Client: What is the target, and where does the binder sit on it?

Consultant: It is a bacterial single-stranded DNA-binding protein, a type that coats exposed DNA during replication and repair. The site runs across several strands, with neighbouring loops and part of a helix. Binding effects and structures here all come from prediction, and none is measured.

Client: The target sequence is MVNINSVVVVGRVGQDPEMKYFESGKIKTTFSVAVNRWDSRTKEEATDWFNIEVWDKQAEVAGEWVKKGRMVGIEGRLAVSKWKGPDGEENERYFIRCSNVRLMGSKKEEA

My starting design, a 71-residue minibinder, is SVYLSRAEQVQNYQEIGQILRARERYLIRQLREARRAGDAEAAEDYRKELAIHWRLMREWERWFQEFLASQ

Here is the predicted structure of the unmutated complex.
């Protein structure tokens, strides 16, 4: 049986990225991407927000080049993070585990 | 400090362009199929989706043209 999990989104960055460095030497960068669409049920334009997680080499690139408002292309897979809260409740959060970040614009556009 | 070369940036613009054009072709096909089926409501929904998509494509084009001109 072939398992396929592939997601591609193109949208705009919602806020500047957060970088995290781990003891193992691994690096993670996270940010959100807004994607506009037509909602056929409400007959209105809607915005979907996607949480992006990028690791290691591409995390360094994303950490320096991703900026609020910048257009980006994201290729990856749909994934879920699960944890228990302080009272033992189970939580989950869906995100895109990014394999390729396609950055547009330049570093000098920061101002 | 991490650098993206100009060649890498051109490639990123081009690959996003390919993705945007592939989705545009898909939406046009869906709109055409809805019209042939006489499904006016579906056709209008696809037309609205296509308009939003064209807005994104125009922004991508503007960014790419500004990038190309920035030498």
């Amino acid at each position: 049986m072939v398992n396929i999990n592939s997601v591609v989104v193109v949208g705009r960055v919602g806020q500047d990225p957060e970088m995290k460095y781990f003891e193992s030497g691994k690096i993670k960068t996270t940010f959100s991407v807004a994607v506009n669409r037509w909602d056929s049920r409400t007959k209105e334009e809607a915005t979907d927000w996607f949480n992006i997680e990028v690791w290691d080499k591409q995390a360094e690139v994303a950490g320096e080049w991703v900026k609020k408002g910048r257009m980006v292309g994201i290729e990856g897979r749909l994934a879920v993070s699960k944890w228990k809260g302080p009272d033992g409740e189970e939580n989950e959060r869906y995100f895109i585990r990014c394999s390729n970040v396609r950055l547009m614009g330049s570093k000098k556009e920061e101002a | 400090s991490v650098y993206l070369s100009r060649a890498e940036q051109v490639q990123n613009y081009q690959e996003i362009g390919q993705i945007l054009r592939a989705r545009e072709r898909y939406l046009i096909r869906q709109l055409r199929e809805a019209r042939r089926a006489g499904d006016a409501e579906a056709a209008e929904d696809y037309r609205k989706e296509l308009a939003i998509h064209w807005r994104l494509m125009r922004e991508w084009e503007r960014w790419f043209q500004e990038f190309l001109a920035s030498q």

I'm thinking about p.Val10Ala for the binder. Is it worth it?

Consultant: Probably, yes. A gain in binding is predicted. Neither valine nor alanine at this spot in the binder's first helix keeps a steady contact with the target, so the contacts don't explain the gain. This candidate becomes the parent sequence, the best design so far, on which the next replacement is made.

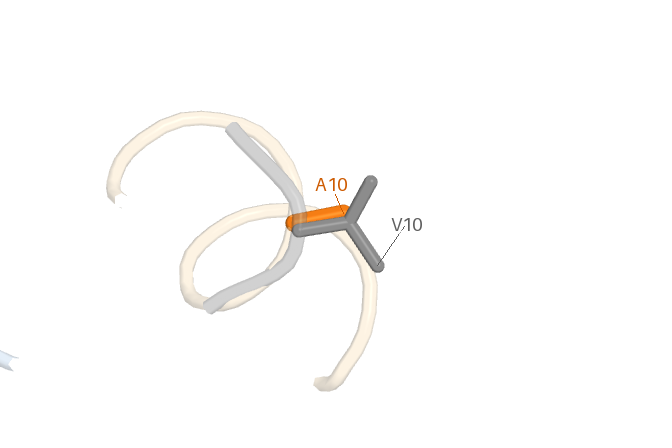
Binder p.Val10Ala, with the old side chain gray and the new one orange; target residues, blue in these close-ups, are too distant to appear here. Each close-up shows one of several predicted models, with close polar atoms joined by dashes; the description keeps to bonds found in a majority of the models.

Client: Does p.Glu15Asp hurt or help binding?

Consultant: Neither, according to the prediction. Glu15, in the first helix, forms a salt bridge with target Arg102 but lies near the like-charged target Glu75. The shorter aspartate keeps the bridge, rests against Arg102 and no longer crowds Glu75, with no net benefit. The parent sequence stands.

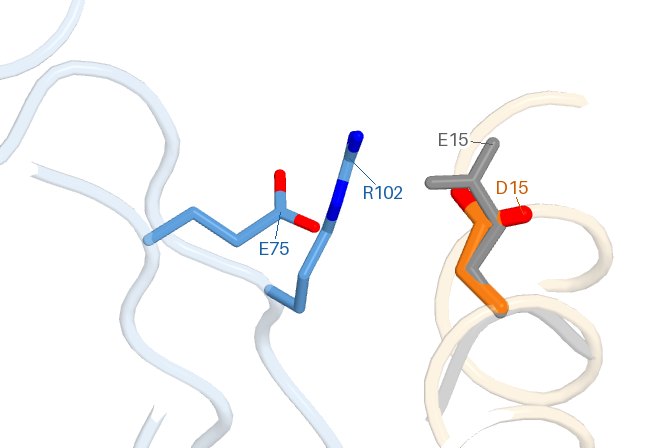
Binder p.Glu15Asp beside target Glu75 and Arg102.

Client: Would p.Lys48Trp bind less well than the parent sequence?

Consultant: No, it is expected to bind about as well. Lys48, in the second helix, lies against target Trp38, and tryptophan does the same. The large ring finds no additional partner, and lysine stays.

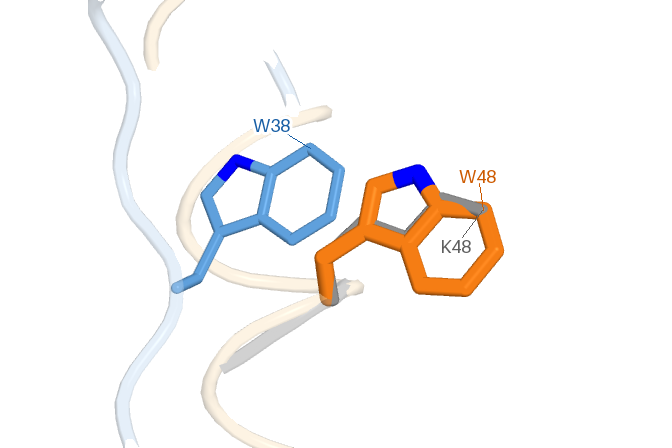
Binder p.Lys48Trp with target Trp38.

Client: Is p.Glu15Ser worth synthesizing if I want tighter binding?

Consultant: Probably not; predicted binding looks unchanged. Serine touches target Arg102 but gives up the salt bridge, along with the unfavorable closeness to target Glu75. Those effects may offset each other, or both may be small. Glu15 remains.

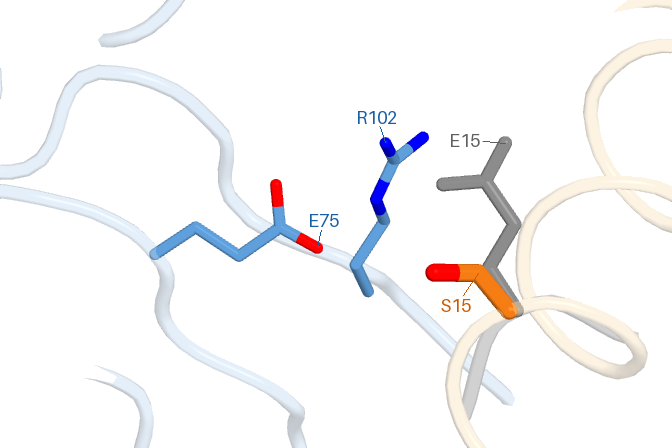
Binder p.Glu15Ser near target Glu75 and Arg102.

Client: What about p.Glu59Asp? Is that worth doing?

Consultant: Not for binding; no change is expected. Glu59, in the second helix, pairs with target Arg12 and leans on target Met71. Aspartate holds the salt bridge but loses Met71, while binder Trp63 picks up target Arg70. The shorter acid seems to serve equally well, and the parent sequence is kept.

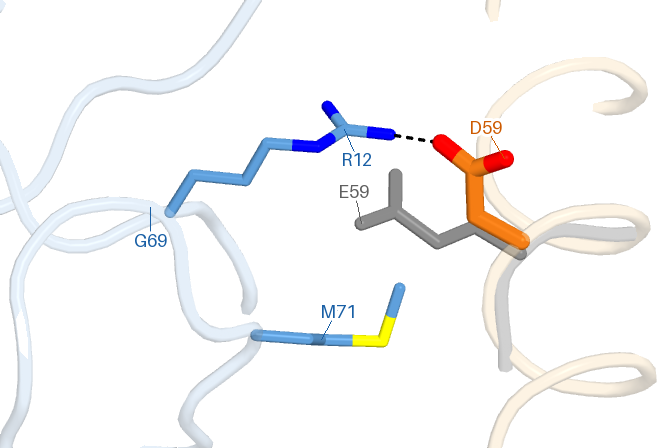
Binder p.Glu59Asp with target Arg12, Gly69 and Met71.

Client: Tell me whether p.Glu49Ala helps or hurts.

Consultant: The prediction says neither. Glu49, in the second helix, lies along target Arg37 and Trp38 and hydrogen-bonds to the Trp38 backbone. Alanine only grazes Trp38, which suggests that glutamate's contacts add little, perhaps because water can satisfy the same polar groups. The replacement is set aside.

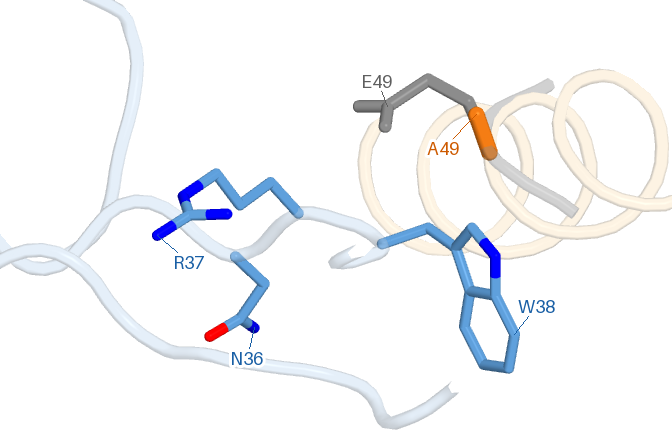
Binder p.Glu49Ala next to target Asn36, Arg37 and Trp38.

Client: Would p.Ile52Glu weaken binding relative to the parent sequence?

Consultant: Yes, it is predicted to bind far less well. Ile52, in the second helix, nestles among target Asn36, Arg37, Trp38 and Glu45. With glutamate, the binder cannot be placed reliably, so its new contacts are unknown. A plausible reason is that a snug hydrophobic side chain gives way to a charge that is costly to bury, especially beside target Glu45. Isoleucine stays.

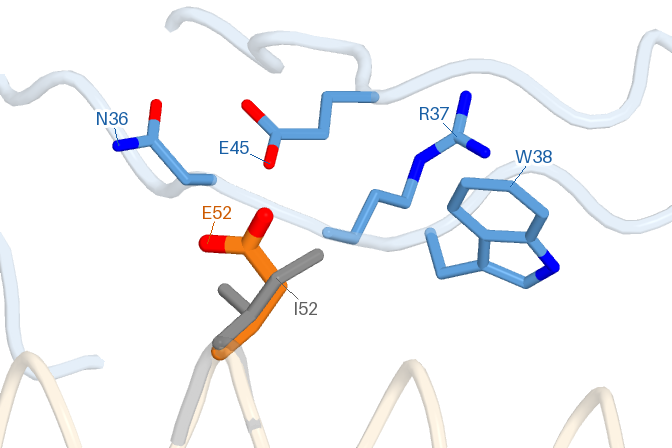
Binder p.Ile52Glu with target Asn36, Arg37, Trp38 and Glu45.

Client: For tighter binding, should I synthesize p.Lys48Gln?

Consultant: Probably not; computed binding is about the same. Glutamine rests on target Trp38 as lysine does, so the positive charge appears dispensable for that contact. The parent sequence keeps Lys48.

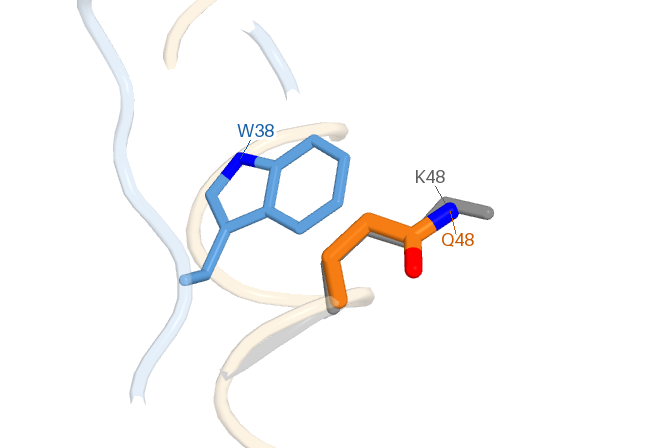
Binder p.Lys48Gln alongside target Trp38.

Client: I'm considering p.Asn12His. Is it worthwhile?

Consultant: Probably, yes; binding is predicted to improve. In the parent sequence, Asn12 of the first helix just touches target Arg102. Histidine lies against both Arg102 and target Leu103 and hydrogen-bonds to the Leu103 backbone, while binder Ile19 gains contact with target Val10. A ring that offers both a broader surface and a hydrogen-bonding nitrogen may suit this strand end. His12 joins Ala10 in the parent sequence.

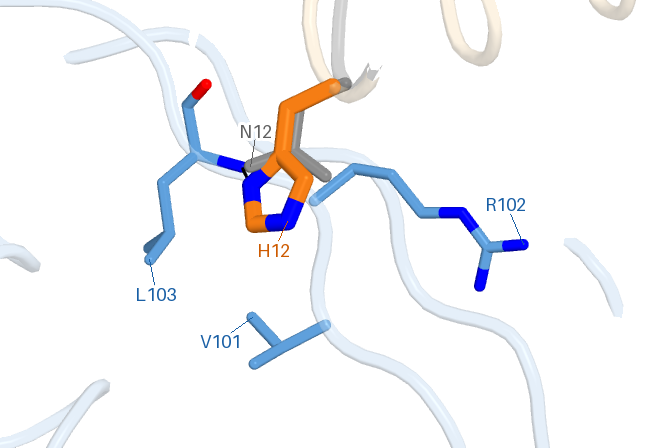
Binder p.Asn12His with target Val101, Arg102 and Leu103.

Client: Does p.Trp63Glu help or hurt?

Consultant: It helps, in the prediction. Trp63, late in the second helix, lies against target Met104 and Gly105. Glutamate keeps the Met104 contact and forms a salt bridge with target Arg12, although the Gly105 contact goes and binder Glu59 loses touch with target Met71. Pairing with the arginine seems more valuable here than aromatic bulk. Glu63 is carried forward.

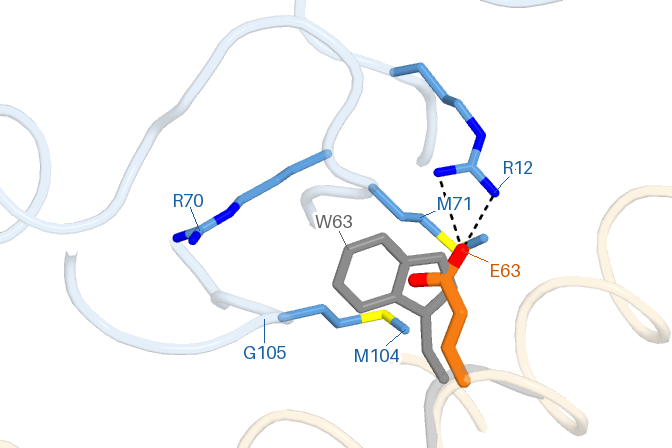
Binder p.Trp63Glu among target Arg12, Arg70, Met71, Met104 and Gly105.

Client: Would p.Trp60Ile bind less well than this parent sequence?

Consultant: Yes, a large drop is predicted. Trp60, in the second helix, spans target Met71 and Met104, whereas isoleucine reaches only Met71. Farther off, binder Ser1 and Val2 lose their hydrogen bonds to target Lys107, and binder Gln9 leaves target Trp65. Being hydrophobic is apparently not enough: the broad ring may fill the space between the methionines and help seat the whole binder. Trp60 is retained.

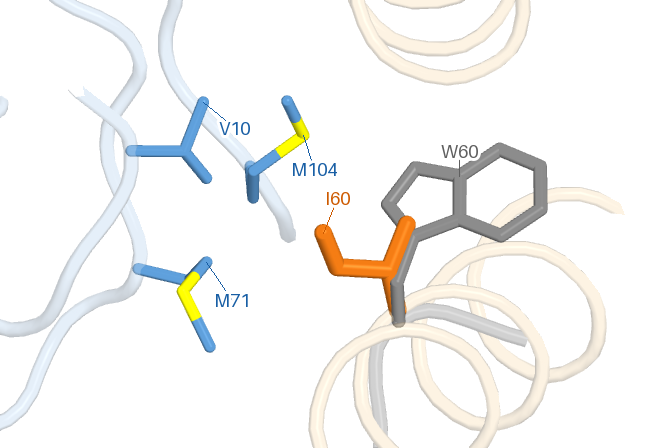
Binder p.Trp60Ile with target Val10, Met71 and Met104.

Client: Is p.Asp45Gln worth making for higher affinity?

Consultant: Probably not; predicted affinity holds steady. Binder Asp45, in the second helix, hydrogen-bonds to target Trp38, touches it and target Ser40, and forms a salt bridge with target Lys43. Glutamine keeps only the Ser40 contact. Binder Glu41 also loses its bridge to Lys43, and binder Glu49 no longer lies against Trp38. This polar network seems to contribute little overall, and the parent sequence is unchanged.

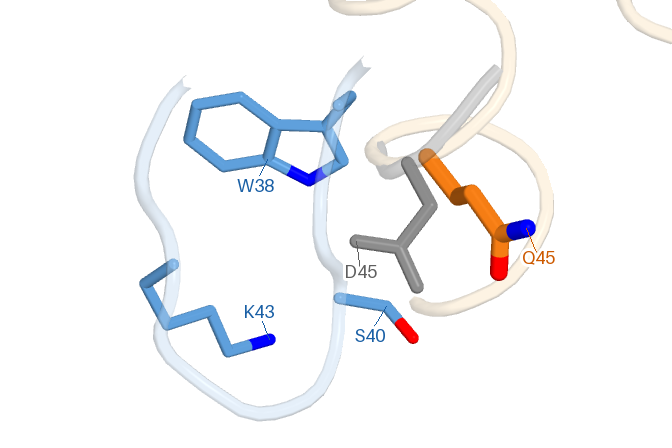
Binder p.Asp45Gln near target Trp38, Ser40 and Lys43.

Client: Is there anything to gain from p.Glu15Ala?

Consultant: Not for binding; no change is expected. Alanine still touches target Arg102, but without glutamate's salt bridge. Binder His12 loses its Arg102 contact, and binder Ile19 gains one with target Glu75. Together with aspartate and serine, this suggests that position 15 needs no charge. Glu15 stays.

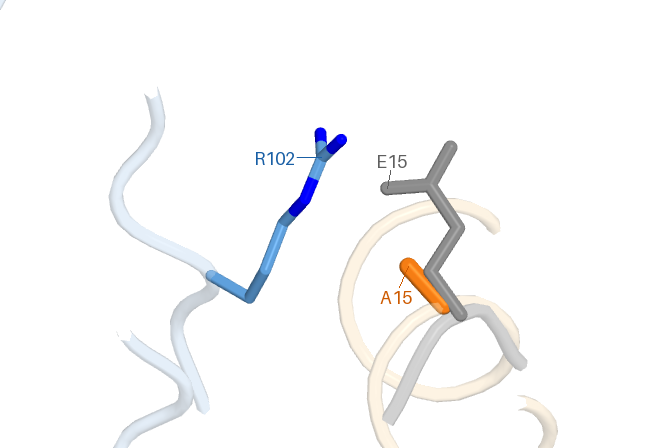
Binder p.Glu15Ala beside target Arg102.

Client: Say whether p.Leu4Met hurts or helps.

Consultant: Neither is predicted. Leu4, in the binder's opening loop, sits against target Trp65. The flexible methionine keeps that contact and also reaches target Leu103. Either hydrophobic side chain appears adequate for this patch, so leucine remains.

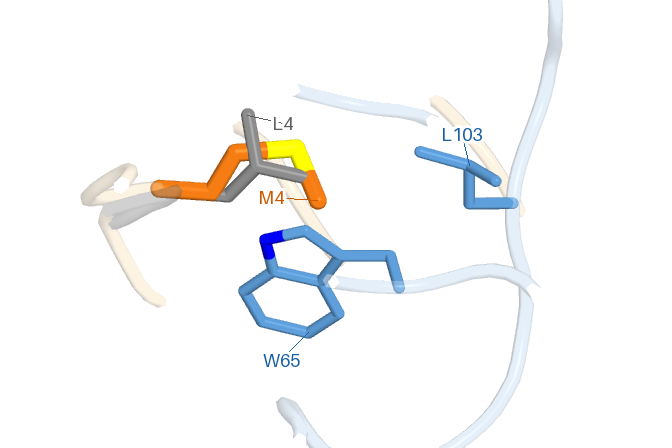
Binder p.Leu4Met with target Trp65 and Leu103.

Client: Would p.Glu49Lys be a weaker binder than the parent sequence?

Consultant: No, it is modelled as about equal. Lysine stays against target Trp38 but loses glutamate's backbone hydrogen bond and its contact with target Arg37. Binder Asp45 adds a hydrogen bond to target Ser40. Even a charge reversal seems tolerated here, though it isn't adopted.

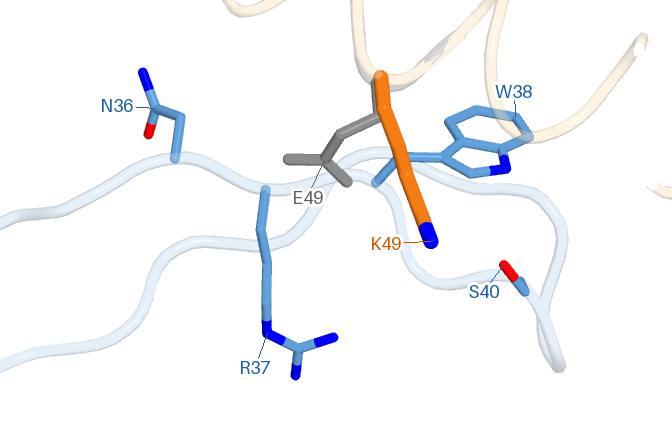
Binder p.Glu49Lys with target Asn36, Arg37, Trp38 and Ser40.

Client: Should p.His12Tyr go to synthesis if tighter binding is the goal?

Consultant: Probably not; predicted binding is much the same. Tyrosine covers target Arg102 and Leu103 as histidine does, but lacks the hydrogen bond to the Leu103 backbone. That suggests histidine's advantage over asparagine owes more to the ring's contact surface than to the bond. His12 is kept.

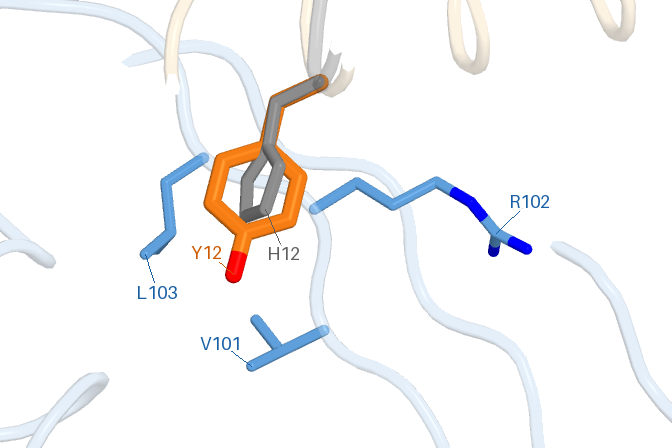
Binder p.His12Tyr next to target Val101, Arg102 and Leu103.

Client: I'm thinking about p.Lys48Arg. Worth it?

Consultant: Not for binding; no difference is predicted. Arginine lies against target Trp38, just like lysine, glutamine and tryptophan. The target's ring seems to accept varied long or bulky neighbours at this position. Lys48 stays.

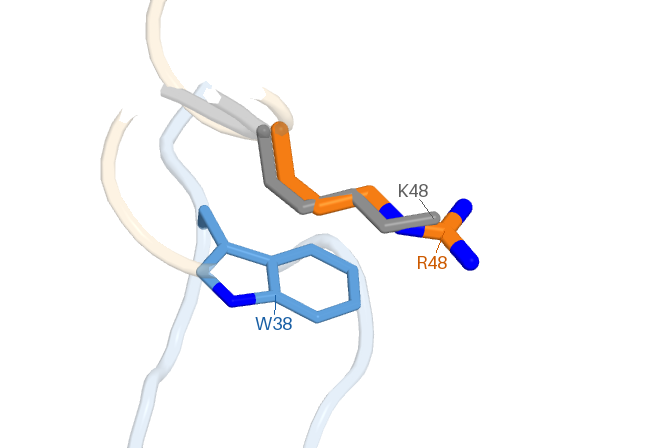
Binder p.Lys48Arg with target Trp38.

Client: Does p.Asp45His hurt binding or help it?

Consultant: Neither, by prediction. Histidine touches target Trp38 and hydrogen-bonds to target Ser40. Aspartate's hydrogen bond to Trp38 goes, as do the salt bridges from binder positions 41 and 45 to target Lys43. As with glutamine, those bridges appear dispensable. The parent sequence stands.

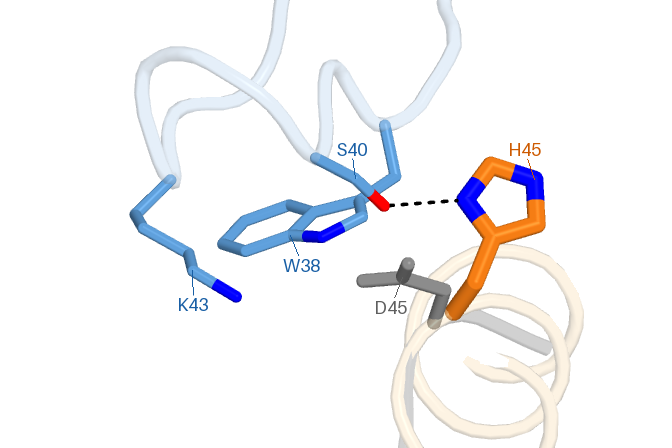
Binder p.Asp45His near target Trp38, Ser40 and Lys43.

Client: Would p.Glu49Asn bind less well than the parent sequence?

Consultant: No, about as well is the expectation. Asparagine preserves glutamate's contact with target Trp38 and the hydrogen bond to its backbone, but no longer reaches target Arg37. Since alanine and lysine fare similarly without that bond, keeping it seems to matter little. Glu49 remains.

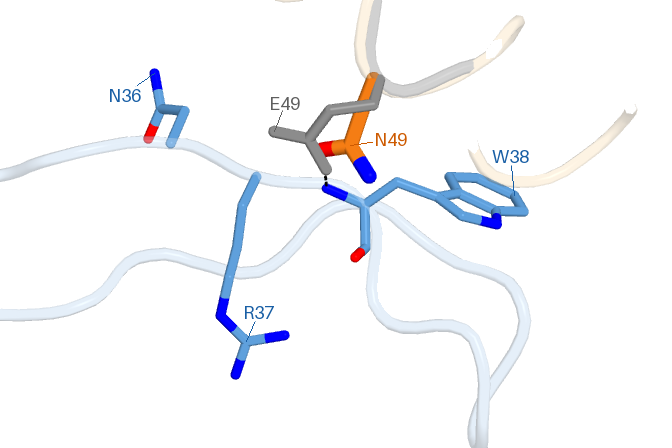
Binder p.Glu49Asn with target Asn36, Arg37 and Trp38.

Client: Which design is best overall?

Consultant: The one combining p.Val10Ala, p.Asn12His and p.Trp63Glu. It is predicted to bind far better than the starting design, and its interface is modelled with confidence. Its sequence is SVYLSRAEQAQHYQEIGQILRARERYLIRQLREARRAGDAEAAEDYRKELAIHWRLMREWEREFQEFLASQ

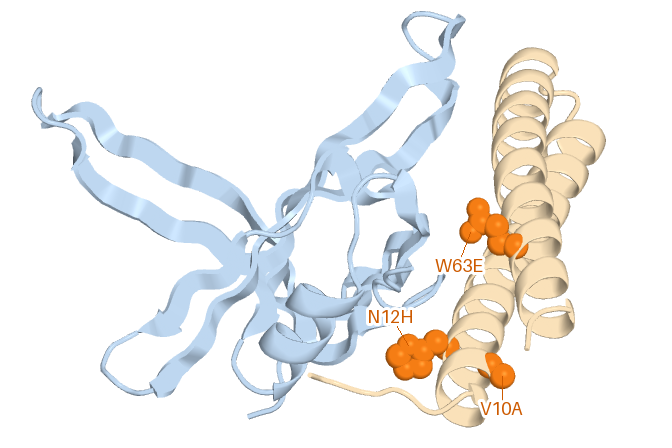
The whole final complex, with the target pale blue, the binder pale orange and the side chains that differ from the start shown as orange spheres.

Client: So what does this target want from a binder?

Consultant: The predictions favor keeping two hydrophobic anchors on the binder's second helix: Ile52 against the target's Asn36 to Trp38 stretch, and Trp60 across target Met71 and Met104. They also favor a ring, histidine or tyrosine, at binder position 12 beside target Arg102 and Leu103, and glutamate at 63 to pair with target Arg12. Alanine is preferred to valine at binder position 10, for reasons the contacts don't reveal.

Binder Val2, Tyr13, Ile16, Ile19, Leu20 and Leu56 supply further nonpolar contact, but no candidate tests their importance. Binder position 4 accepts leucine or methionine, and 59 accepts either acid. Positions 15, 45, 48 and 49 tolerate varied side chains without a predicted gain, so a salt bridge or hydrogen bond in a model need not mean tighter binding. What the predictions argue against is an acid at binder position 52, or trading the broad ring at 60 for a smaller side chain such as isoleucine.